# Fitting a nanobody to a MIP18 family-like protein

How does a binder cover nonpolar side chains when charged ones lie among them? That is the problem at this site on a MIP18 family-like domain-containing protein, where methionine, isoleucine and proline share a surface with acidic residues. Burying nonpolar atoms is usually favorable, but a charged group that loses its water needs a polar partner in return.

The target sequence: MVTKEEVIEVLKSCYDPEIPINIIDLGLVYGIEIKEDRVHIKMTLTAPGCPMGGLIAEDVKRKVEAIKGVKEAEVELVWEPPWTPDRISEDAMRKITE

The starting nanobody: DVQLVESGGGLVQPGGSLRLSCAASGRTFSLKVMGWFRQAPGKEREFIGAIFIEWGYVYYALSEKGRFTISRDNSKNTLYLQMNSLRPEDTAVYYCAANERPVARVKDMAYWGQGTLVTVSS

Predicted starting complex, target first:
């Protein structure tokens, strides 16, 4: 059975196309639910009108479905609460400034 | 492409203040971040702080202790550095830099100004 930690580790390999910070460290992932071999991911984008939104969601789905024990992943894009830069981890900010 | 010109440097007494300006010209619409850096004699260029333009978000180096404030005038494409409570250790050449990616590491900055000298001495 896949663990939340395994899903988080894979999500750290998913990046914003412009910002070299993974979606976990950007604070884009709002929730992860696991039911046996199915994974549901609730996430947002840095801007609601981002044309790359569908591509990012598909990248997340594909990578999570590649985890051993996962048959299906679903990515739900949400807009509430809106993302703000305060959600970026301090470690991530240091990595793009130091 | 993009040109950055710093100004406002000079000689100031310990405890004094200075405001540096960085005028950006050219293809400024492409910029995602503008920042301030400095290089003291015999030291490597170091990050002071930056504004992430699309977000309106200012981030300062962890070593900064609240003496410096970064702001930007969008109408003039001008970045400012307000420096207060200056110390002799702040003596350095101060650089403005900009990037088309939201990354502000010294090695990654795409555009640099020529720098403005700040000397803090009695």
């Amino acid at each position: 059975m896949v663990t939340k930690e395994e899903v988080i580790e894979v999500l750290k390999s998913c990046y914003d196309p412009e910002i070299p910070i993974n979606i976990i460290d950007l604070g884009l992932v709002y929730g992860i639910e696991i039911k046996e071999d199915r994974v549901h991911i609730k996430m947002t984008l840095t801007a609601p009108g981002c044309p790359m939104g569908g591509l990012i969601a598909e990248d997340v789905k594909r990578k999570v479905e590649a985890i051993k024990g996962v048959k299906e992943a679903e990515v739900e894009l949400v807009w509430e609460p809106p993302w703000t830069p305060d959600r970026i981890s301090e470690d991530a900010m240091r990595k793009i400034t130091e | 492409d993009v040109q950055l010109v710093e100004s406002g440097g000079g000689l100031v007494q310990p405890g004094g203040s200075l405001r540096l300006s960085c005028a950006a010209s050219g293809r400024t619409f492409s910029l995602k971040v503008m920042g301030w850096f400095r290089q003291a004699p015999g030291k490597e260029r170091e990050f002071i702080g930056a504004i992430f333009i699309e977000w309106g978000y200012v981030y300062y180096a962890l070593s900064e202790k609240g003496r410096f404030t970064i702001s930007r005038d969008n109408s003039k494409n001008t970045l400012y550095l307000q420096m207060n409570s200056l110390r002799p250790e702040d003596t350095a050449v101060y650089y403005c830099a900009a990037n088309e990616r939201p990354v502000a590491r010294v090695k990654d900055m795409a555009y640099w100004g020529q720098g403005t000298l700040v000397t803090v001495s009695s």

All structures and binding effects here are computed, and confirming them would take experiments. Residues are numbered sequentially along each chain, not by an antibody convention.

At the start, the binder's CDR2 loop lays aromatic side chains against target residues including P85 and M93. Its CDR3 loop reaches the target loop at E18 to P20 and forms backbone hydrogen bonds with target I96. Each variant is made from the current lead, the best design so far, and compared with it. Mutations are always in the binder.

## CDR2 and the target's glutamates

What happens when E54R/Y59V reverses one charge in CDR2 and removes a ring? Computed binding goes up. Binder E54 sits close to the like charge of target E18, whereas R54 only grazes target T46, A47 and P48. Binder Y59 hydrogen-bonds to target E90 and rests against E90, M93 and T97, and the shorter valine keeps only M93.

Other contacts shift too. Binder F47 and L62, in the framework, reach target E98, while binder W55 loses target I19 and I88. Relief of charge repulsion plausibly outweighs the lost tyrosine contacts, although the pair cannot separate the two effects. Both mutations are carried forward in the current lead.

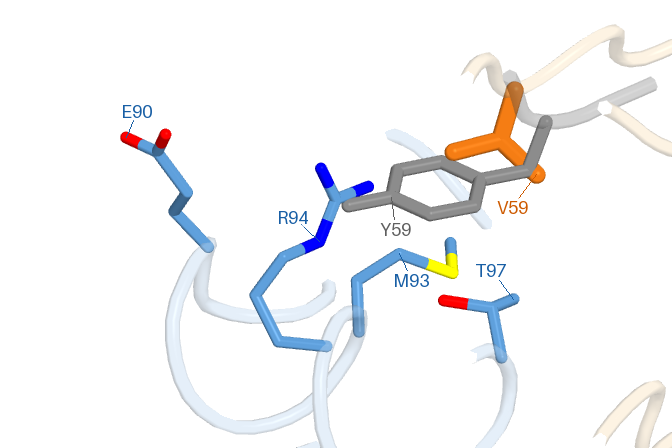
Y59V beside target E90, M93, R94 and T97, with the old side chain in gray, the new one in orange and the target's residues in blue. Dashes in these pictures mark polar contacts in a single prediction; only those that persist from model to model count as bonds in the text.

## CDR3 and its neighbors

Can the lead absorb two conservative mutations, K32R/V103I, in CDR1 and CDR3? This variant is predicted to bind far worse. In the lead, K32 forms a salt bridge with target E18, and V103 fits against target P20 and I96. The variant cannot be placed reliably, so its contacts are unknown. Both replacements keep their chemical class but grow, which suggests that room may be limited at one position or both.

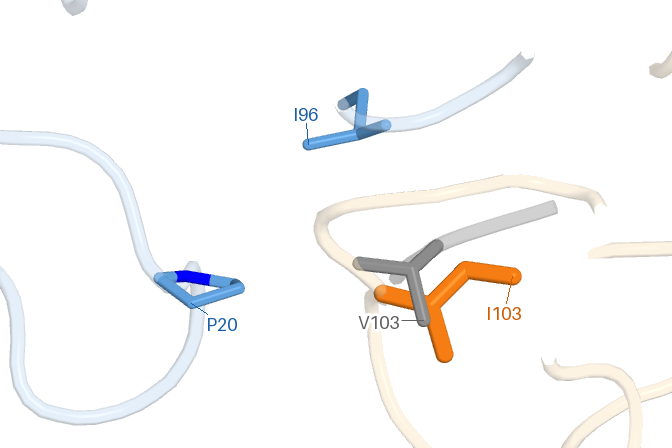
V103I overlaid on the lead's pose, with target P20 and I96.

What if Y57R/R105L adds an arginine to CDR2 and takes one from CDR3? The modelled interface deteriorates sharply, leaving no dependable pose. Binder Y57 normally lies against target P85 and D86. Binder R105 runs along target K95, I96 and T97, with a side-chain hydrogen bond to the K95 backbone and a main-chain one to I96. Leucine cannot supply the side-chain bond, and arginine at 57 gives up a ring suited to packing against proline. Either loss could matter.

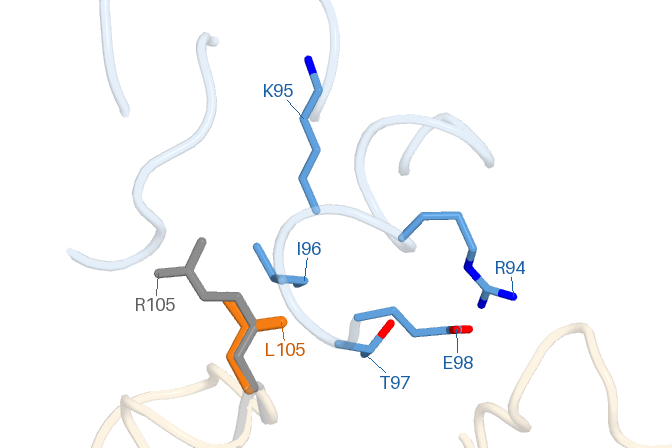
R105L placed on the lead's pose beside target R94, K95, I96, T97 and E98.

How do the polar replacements in V59T/R105H fare? Computed binding falls steeply. Threonine has roughly valine's shape, but puts a hydroxyl where binder V59 meets the nonpolar side chain of target M93. Histidine can donate a hydrogen bond, yet may be too short to reach the target K95 backbone as R105 does. These remain inferences from the lead, since the variant's placement is uncertain.

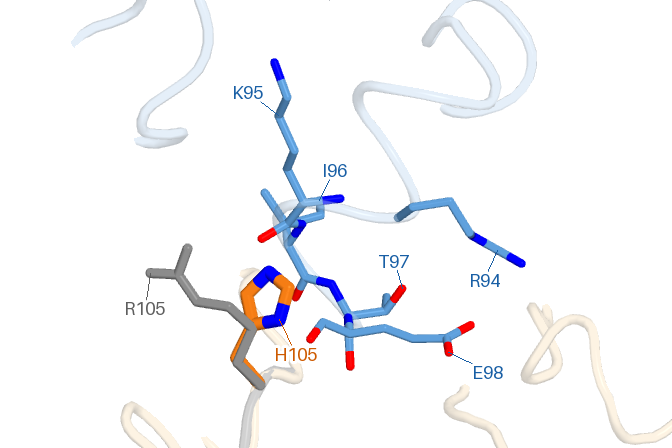
R105H on the lead's pose, with target residues R94 through E98.

## Position 54 and the CDR3 backbone contacts

What comes of R54Y/A104S, which gives each of the two loops a hydroxyl? The predicted effect is strongly negative, and no clear binding geometry emerges. Binder R54 has little direct contact to lose at target T46 to P48, though its charge may suit the acidic surroundings. Binder A104 touches target T97 and bonds backbone to backbone with I96. Serine could in principle keep that bond, so the contacts offer no simple explanation.

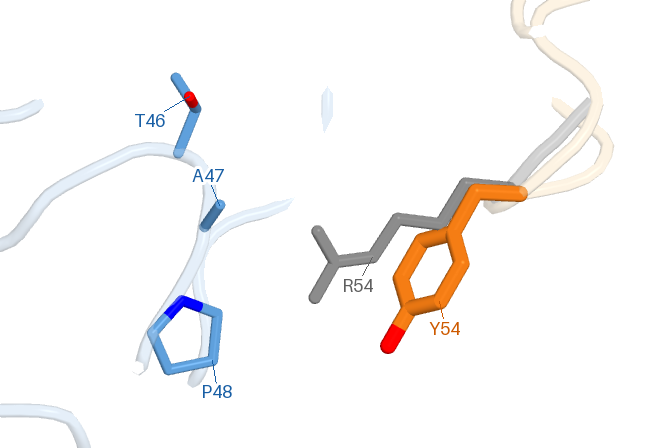
R54Y superimposed on the lead's pose near target T46, A47 and P48.

Can aromatic rings stand in for two arginines, as in R54F/R105Y? The variant is predicted to bind much worse, with no trustworthy pose. It removes two positive charges from a binder facing several acidic residues. A rigid tyrosine may also be unable to follow the path of the flexible R105 along target K95 to T97.

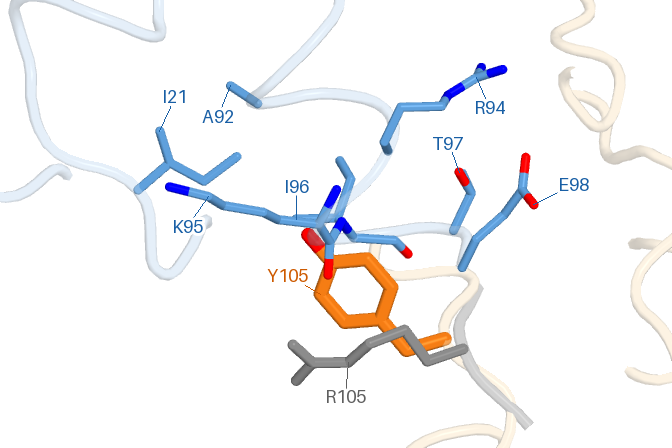
R105Y laid onto the lead's pose among target I21, A92, R94, K95, I96, T97 and E98.

What does a large ring paired with a small branched side chain, R54W/R105V, bring? Computed binding again goes far down, and the new contacts cannot be assigned. Tryptophan adds bulk near target T46 to P48, while valine has neither the length nor the side-chain donor that R105 offers to target K95. The same two charges disappear, so shape and electrostatics remain entangled.

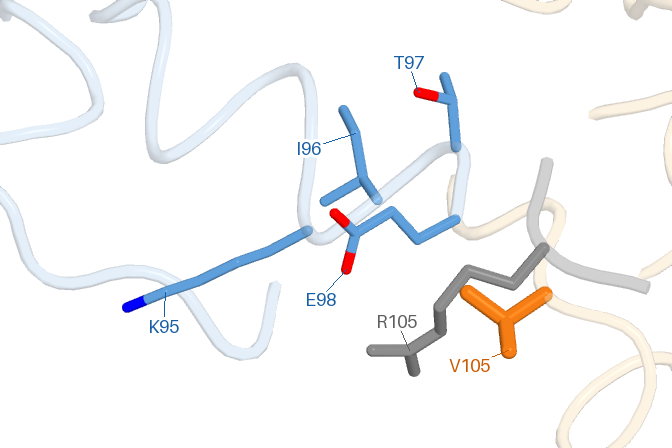
R105V with target K95, I96, T97 and E98.

## Along the target's C-terminal helix

What about Y57F/R105K, which preserves both the ring and the charge? The modelled interface deteriorates greatly, though here there is a pose to inspect. Binder F57 keeps target P85 and exchanges D86 for M93. Binder K105 still hydrogen-bonds to the target K95 backbone and lies along I96, T97 and E98, but its main-chain bond to I96 is gone. Neighboring A104 also loses its contact with target T97.

Arginine may therefore help seat the CDR3 backbone in a way that lysine does not. The missing tyrosine hydroxyl could contribute as well.

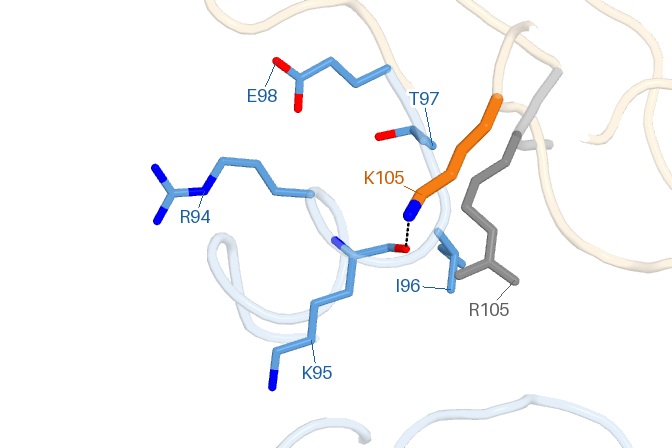
R105K alongside target R94, K95, I96, T97 and E98.

And if that lysine comes with another CDR3 mutation, in R101N/R105K? The predicted effect is again heavily negative, this time without a reliable placement. Binder R101 only brushes target P20, so little packing is at stake there. Suspicion falls on R105K, which this variant shares with the previous one, although neither tests it alone.

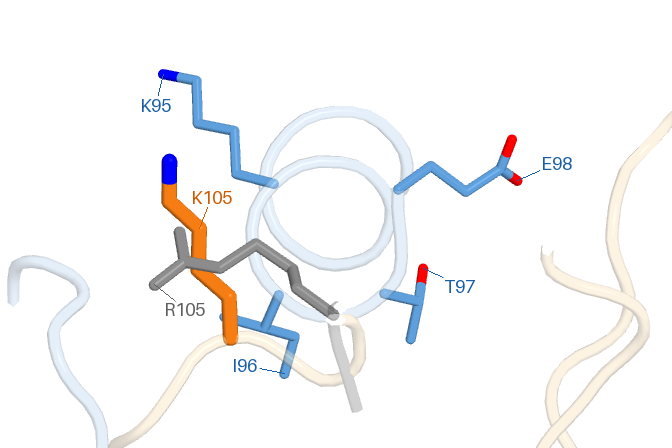
R105K overlaid on the lead's pose, with target K95 through E98.

How does the binder respond when W55L/A104T shrinks a CDR2 side chain and enlarges one in CDR3? Computed binding drops a long way, and the pose is unresolved. Binder W55 spreads over target W83, T84 and P85, a patch that leucine probably cannot cover as fully. Threonine branches close to the main chain, which might disturb the backbone bond between binder position 104 and target I96.

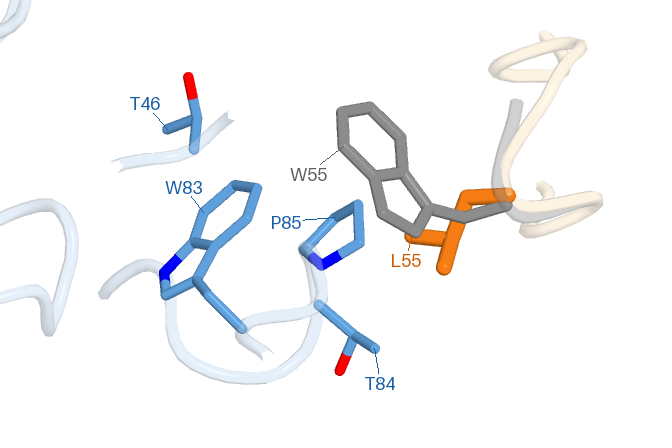
W55L placed on the lead's pose near target T46, W83, T84 and P85.

What does R101V/A104M do, with one CDR3 side chain shortened and another lengthened? Computed binding stays about the same. V101 has no persistent target contact in place of the light touch of R101 on target P20. M104 retains alanine's backbone bond to target I96 and its contact with T97. Elsewhere, target E98 gains binder R105 but loses F47 and L62, and binder F52 loses target I96.

In this pairing, then, position 101 can do without arginine and position 104 accepts a longer side chain, perhaps because its hydrogen bond uses the main chain. The current lead is retained, without either mutation.

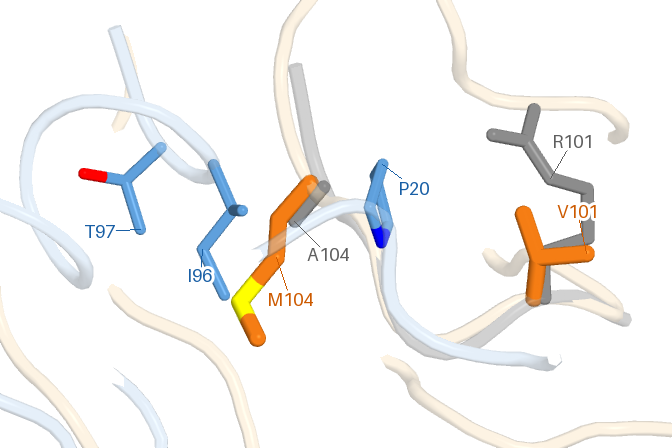
A104M and R101V with target P20, I96 and T97.

## The nonpolar contacts of CDR2 and CDR3

What follows when F52I/Y57E replaces two CDR2 rings? The variant is predicted to bind far worse, and its orientation is uncertain. Binder F52 lies against target M93 and I96, nonpolar partners that isoleucine may reach less well. Glutamate at 57 removes the ring next to target P85 and would bring a negative charge near target D86, a likely source of repulsion.

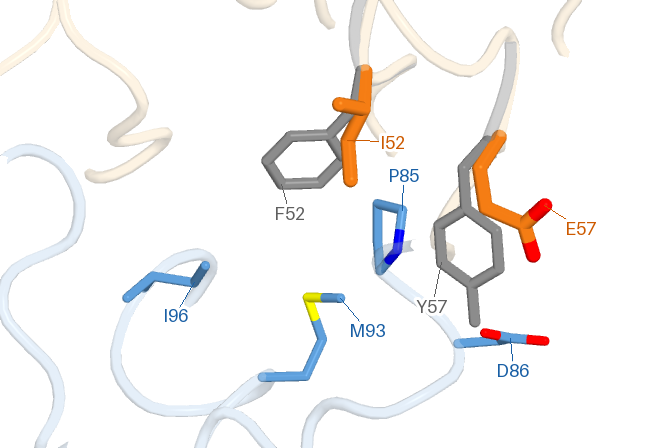
F52I and Y57E on the lead's pose, with target P85, D86, M93 and I96.

Could the adjacent mutations R54T/W55M suit this surface? The modelled interface deteriorates severely, with no credible pose to examine. Threonine removes the charge and reach of binder R54 near target T46 to P48. Methionine is hydrophobic but lacks the flat face that W55 presents to target W83 through P85. Along with the leucine variant, this hints that position 55 needs more than nonpolar character.

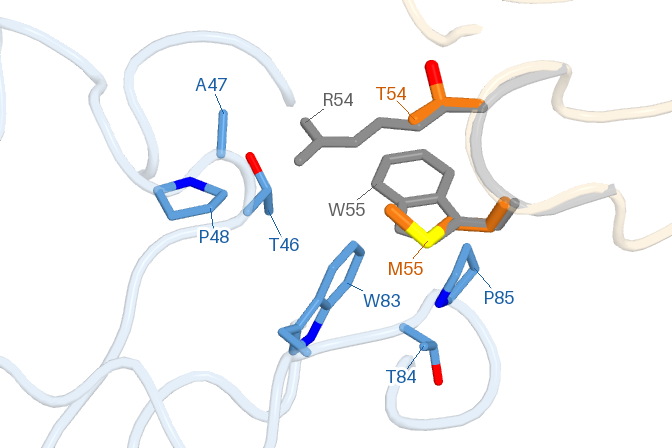
W55M and R54T laid onto the lead's pose beside target T46, A47, P48, W83, T84 and P85.

What if R54M/V103I keeps a long side chain in CDR2 and adds a single carbon in CDR3? Computed binding goes down markedly. M54 makes no lasting contact where arginine skims the target. I103 keeps target I96 but loses P20, and binder R105 no longer packs against target K95. Both variants containing V103I fare badly, so isoleucine may shift CDR3 out of its fit, though each carries a second mutation that could be responsible.

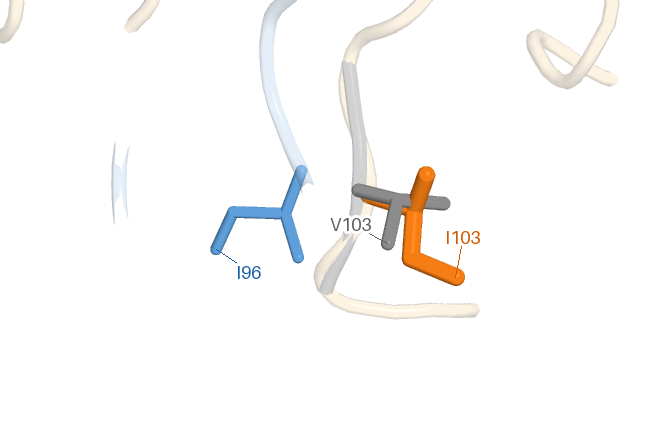
V103I beside target I96, with the lead laid onto the variant's pose.

How does W55S/R105Q fare, with a neutral polar side chain in each loop? It is predicted to bind much worse, and it settles into no convincing pose. Serine is probably too small to cover target W83 through P85 as binder W55 does. Glutamine can donate a hydrogen bond, but lacks the length and charge that binder R105 brings to target K95 through T97. Either mutation could account for the decline.

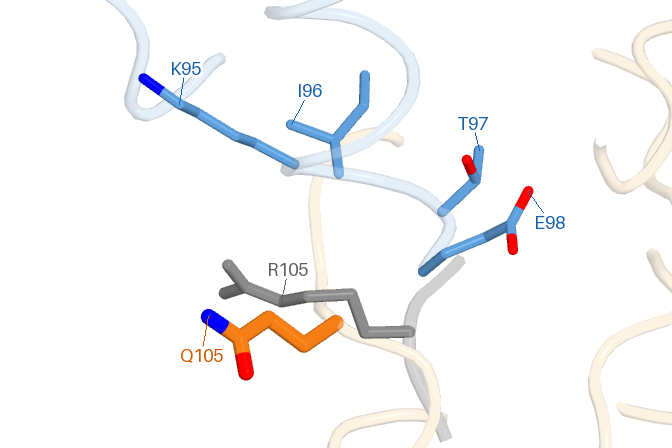
R105Q superimposed on the lead's pose, with target K95, I96, T97 and E98.

Is there a place for two tryptophans in CDR3, as in R101W/V103W? The predicted effect is large and negative. Binder R101 scarcely meets target P20, but V103 sits directly against P20 and I96, where a double ring could crowd the interface. That reading agrees with the V103I variants, although there is no firm pose to check it against.

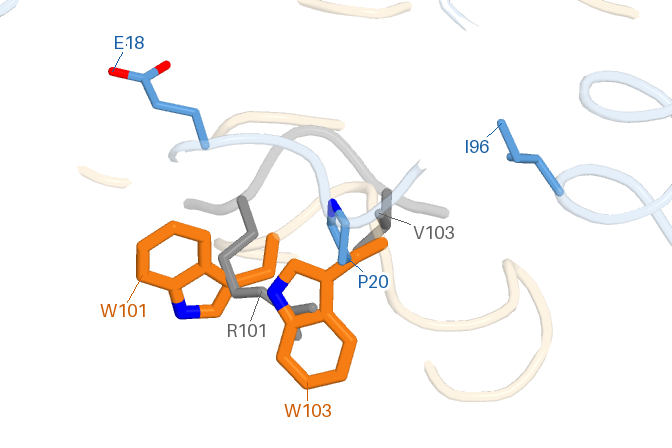
V103W and R101W with target E18, P20 and I96.

What happens when V59Y/P102Y returns a tyrosine to CDR2 and introduces one in CDR3? The modelled interface improves. Where binder V59 touches only target M93, Y59 also rests against E90 and T97 and regains its hydrogen bond to E90. Binder Y102 meets target E18 and I19, as proline does. Elsewhere, binder W55 gains target T46, binder V103 loses target I96, and target E98 trades binder F47 and L62 for R105.

Tyrosine at 59 seems to suit this mixed surface, covering a methionine while offering a polar partner to a glutamate. The larger ring at 102 may help too, and the pair does not reveal each one's share. Both mutations enter the current lead.

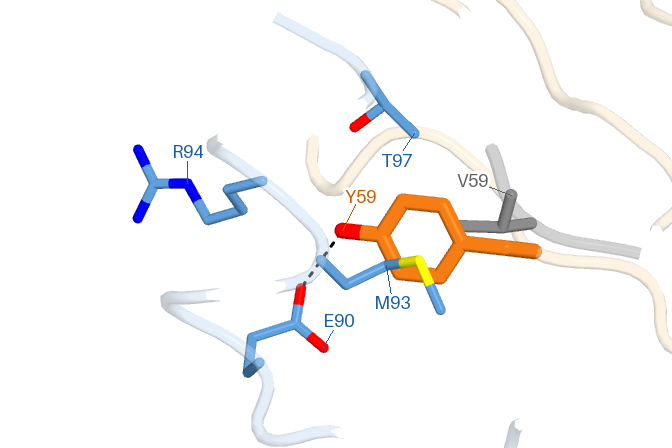
V59Y beside target E90, M93, R94 and T97.

## The whole interface

This last variant is the best of the series and is predicted to bind far better than the starting nanobody, with a confidently modelled interface. Because position 59 is back to tyrosine, it differs from the start only by E54R/P102Y.

The final nanobody: DVQLVESGGGLVQPGGSLRLSCAASGRTFSLKVMGWFRQAPGKEREFIGAIFIRWGYVYYALSEKGRFTISRDNSKNTLYLQMNSLRPEDTAVYYCAANERYVARVKDMAYWGQGTLVTVSS

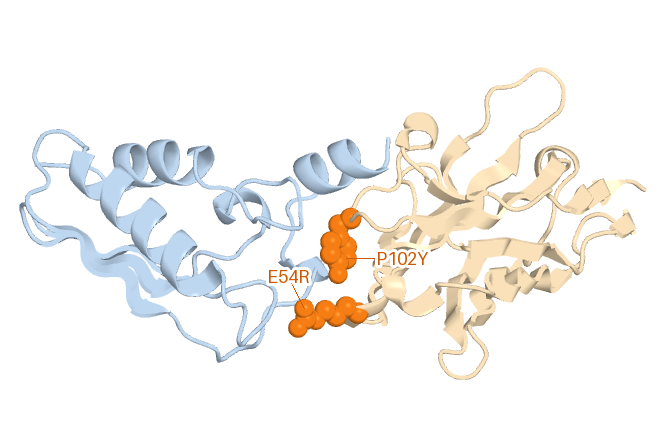
The final complex, with the target in pale blue, the binder in pale orange and the side chains from E54R/P102Y as orange spheres.

The predictions favor an aromatic CDR2: F52 against target P85, M93 and I96, W55 across target W83 to P85, Y57 beside target P85 and D86, and Y59 spanning target E90 and M93. At binder position 54 they favor arginine over glutamate, and every variant with a neutral residue there does far worse than its lead.

In CDR3, they favor tyrosine at 102 against target E18 and I19, a compact valine at 103 against target P20, and main-chain hydrogen bonds from 104 and 105 to target I96. Arginine appears to be the side chain for 105, where even the lysine variants fare poorly. Positions 101 and 104 show some latitude, though only as the valine and methionine pair.

Since all mutations come in pairs, these preferences are inferences. They argue against acidic side chains near target E18 or D86, removing the rings at binder positions 52, 55 and 57, enlarging binder V103, and replacing binder R54 or R105.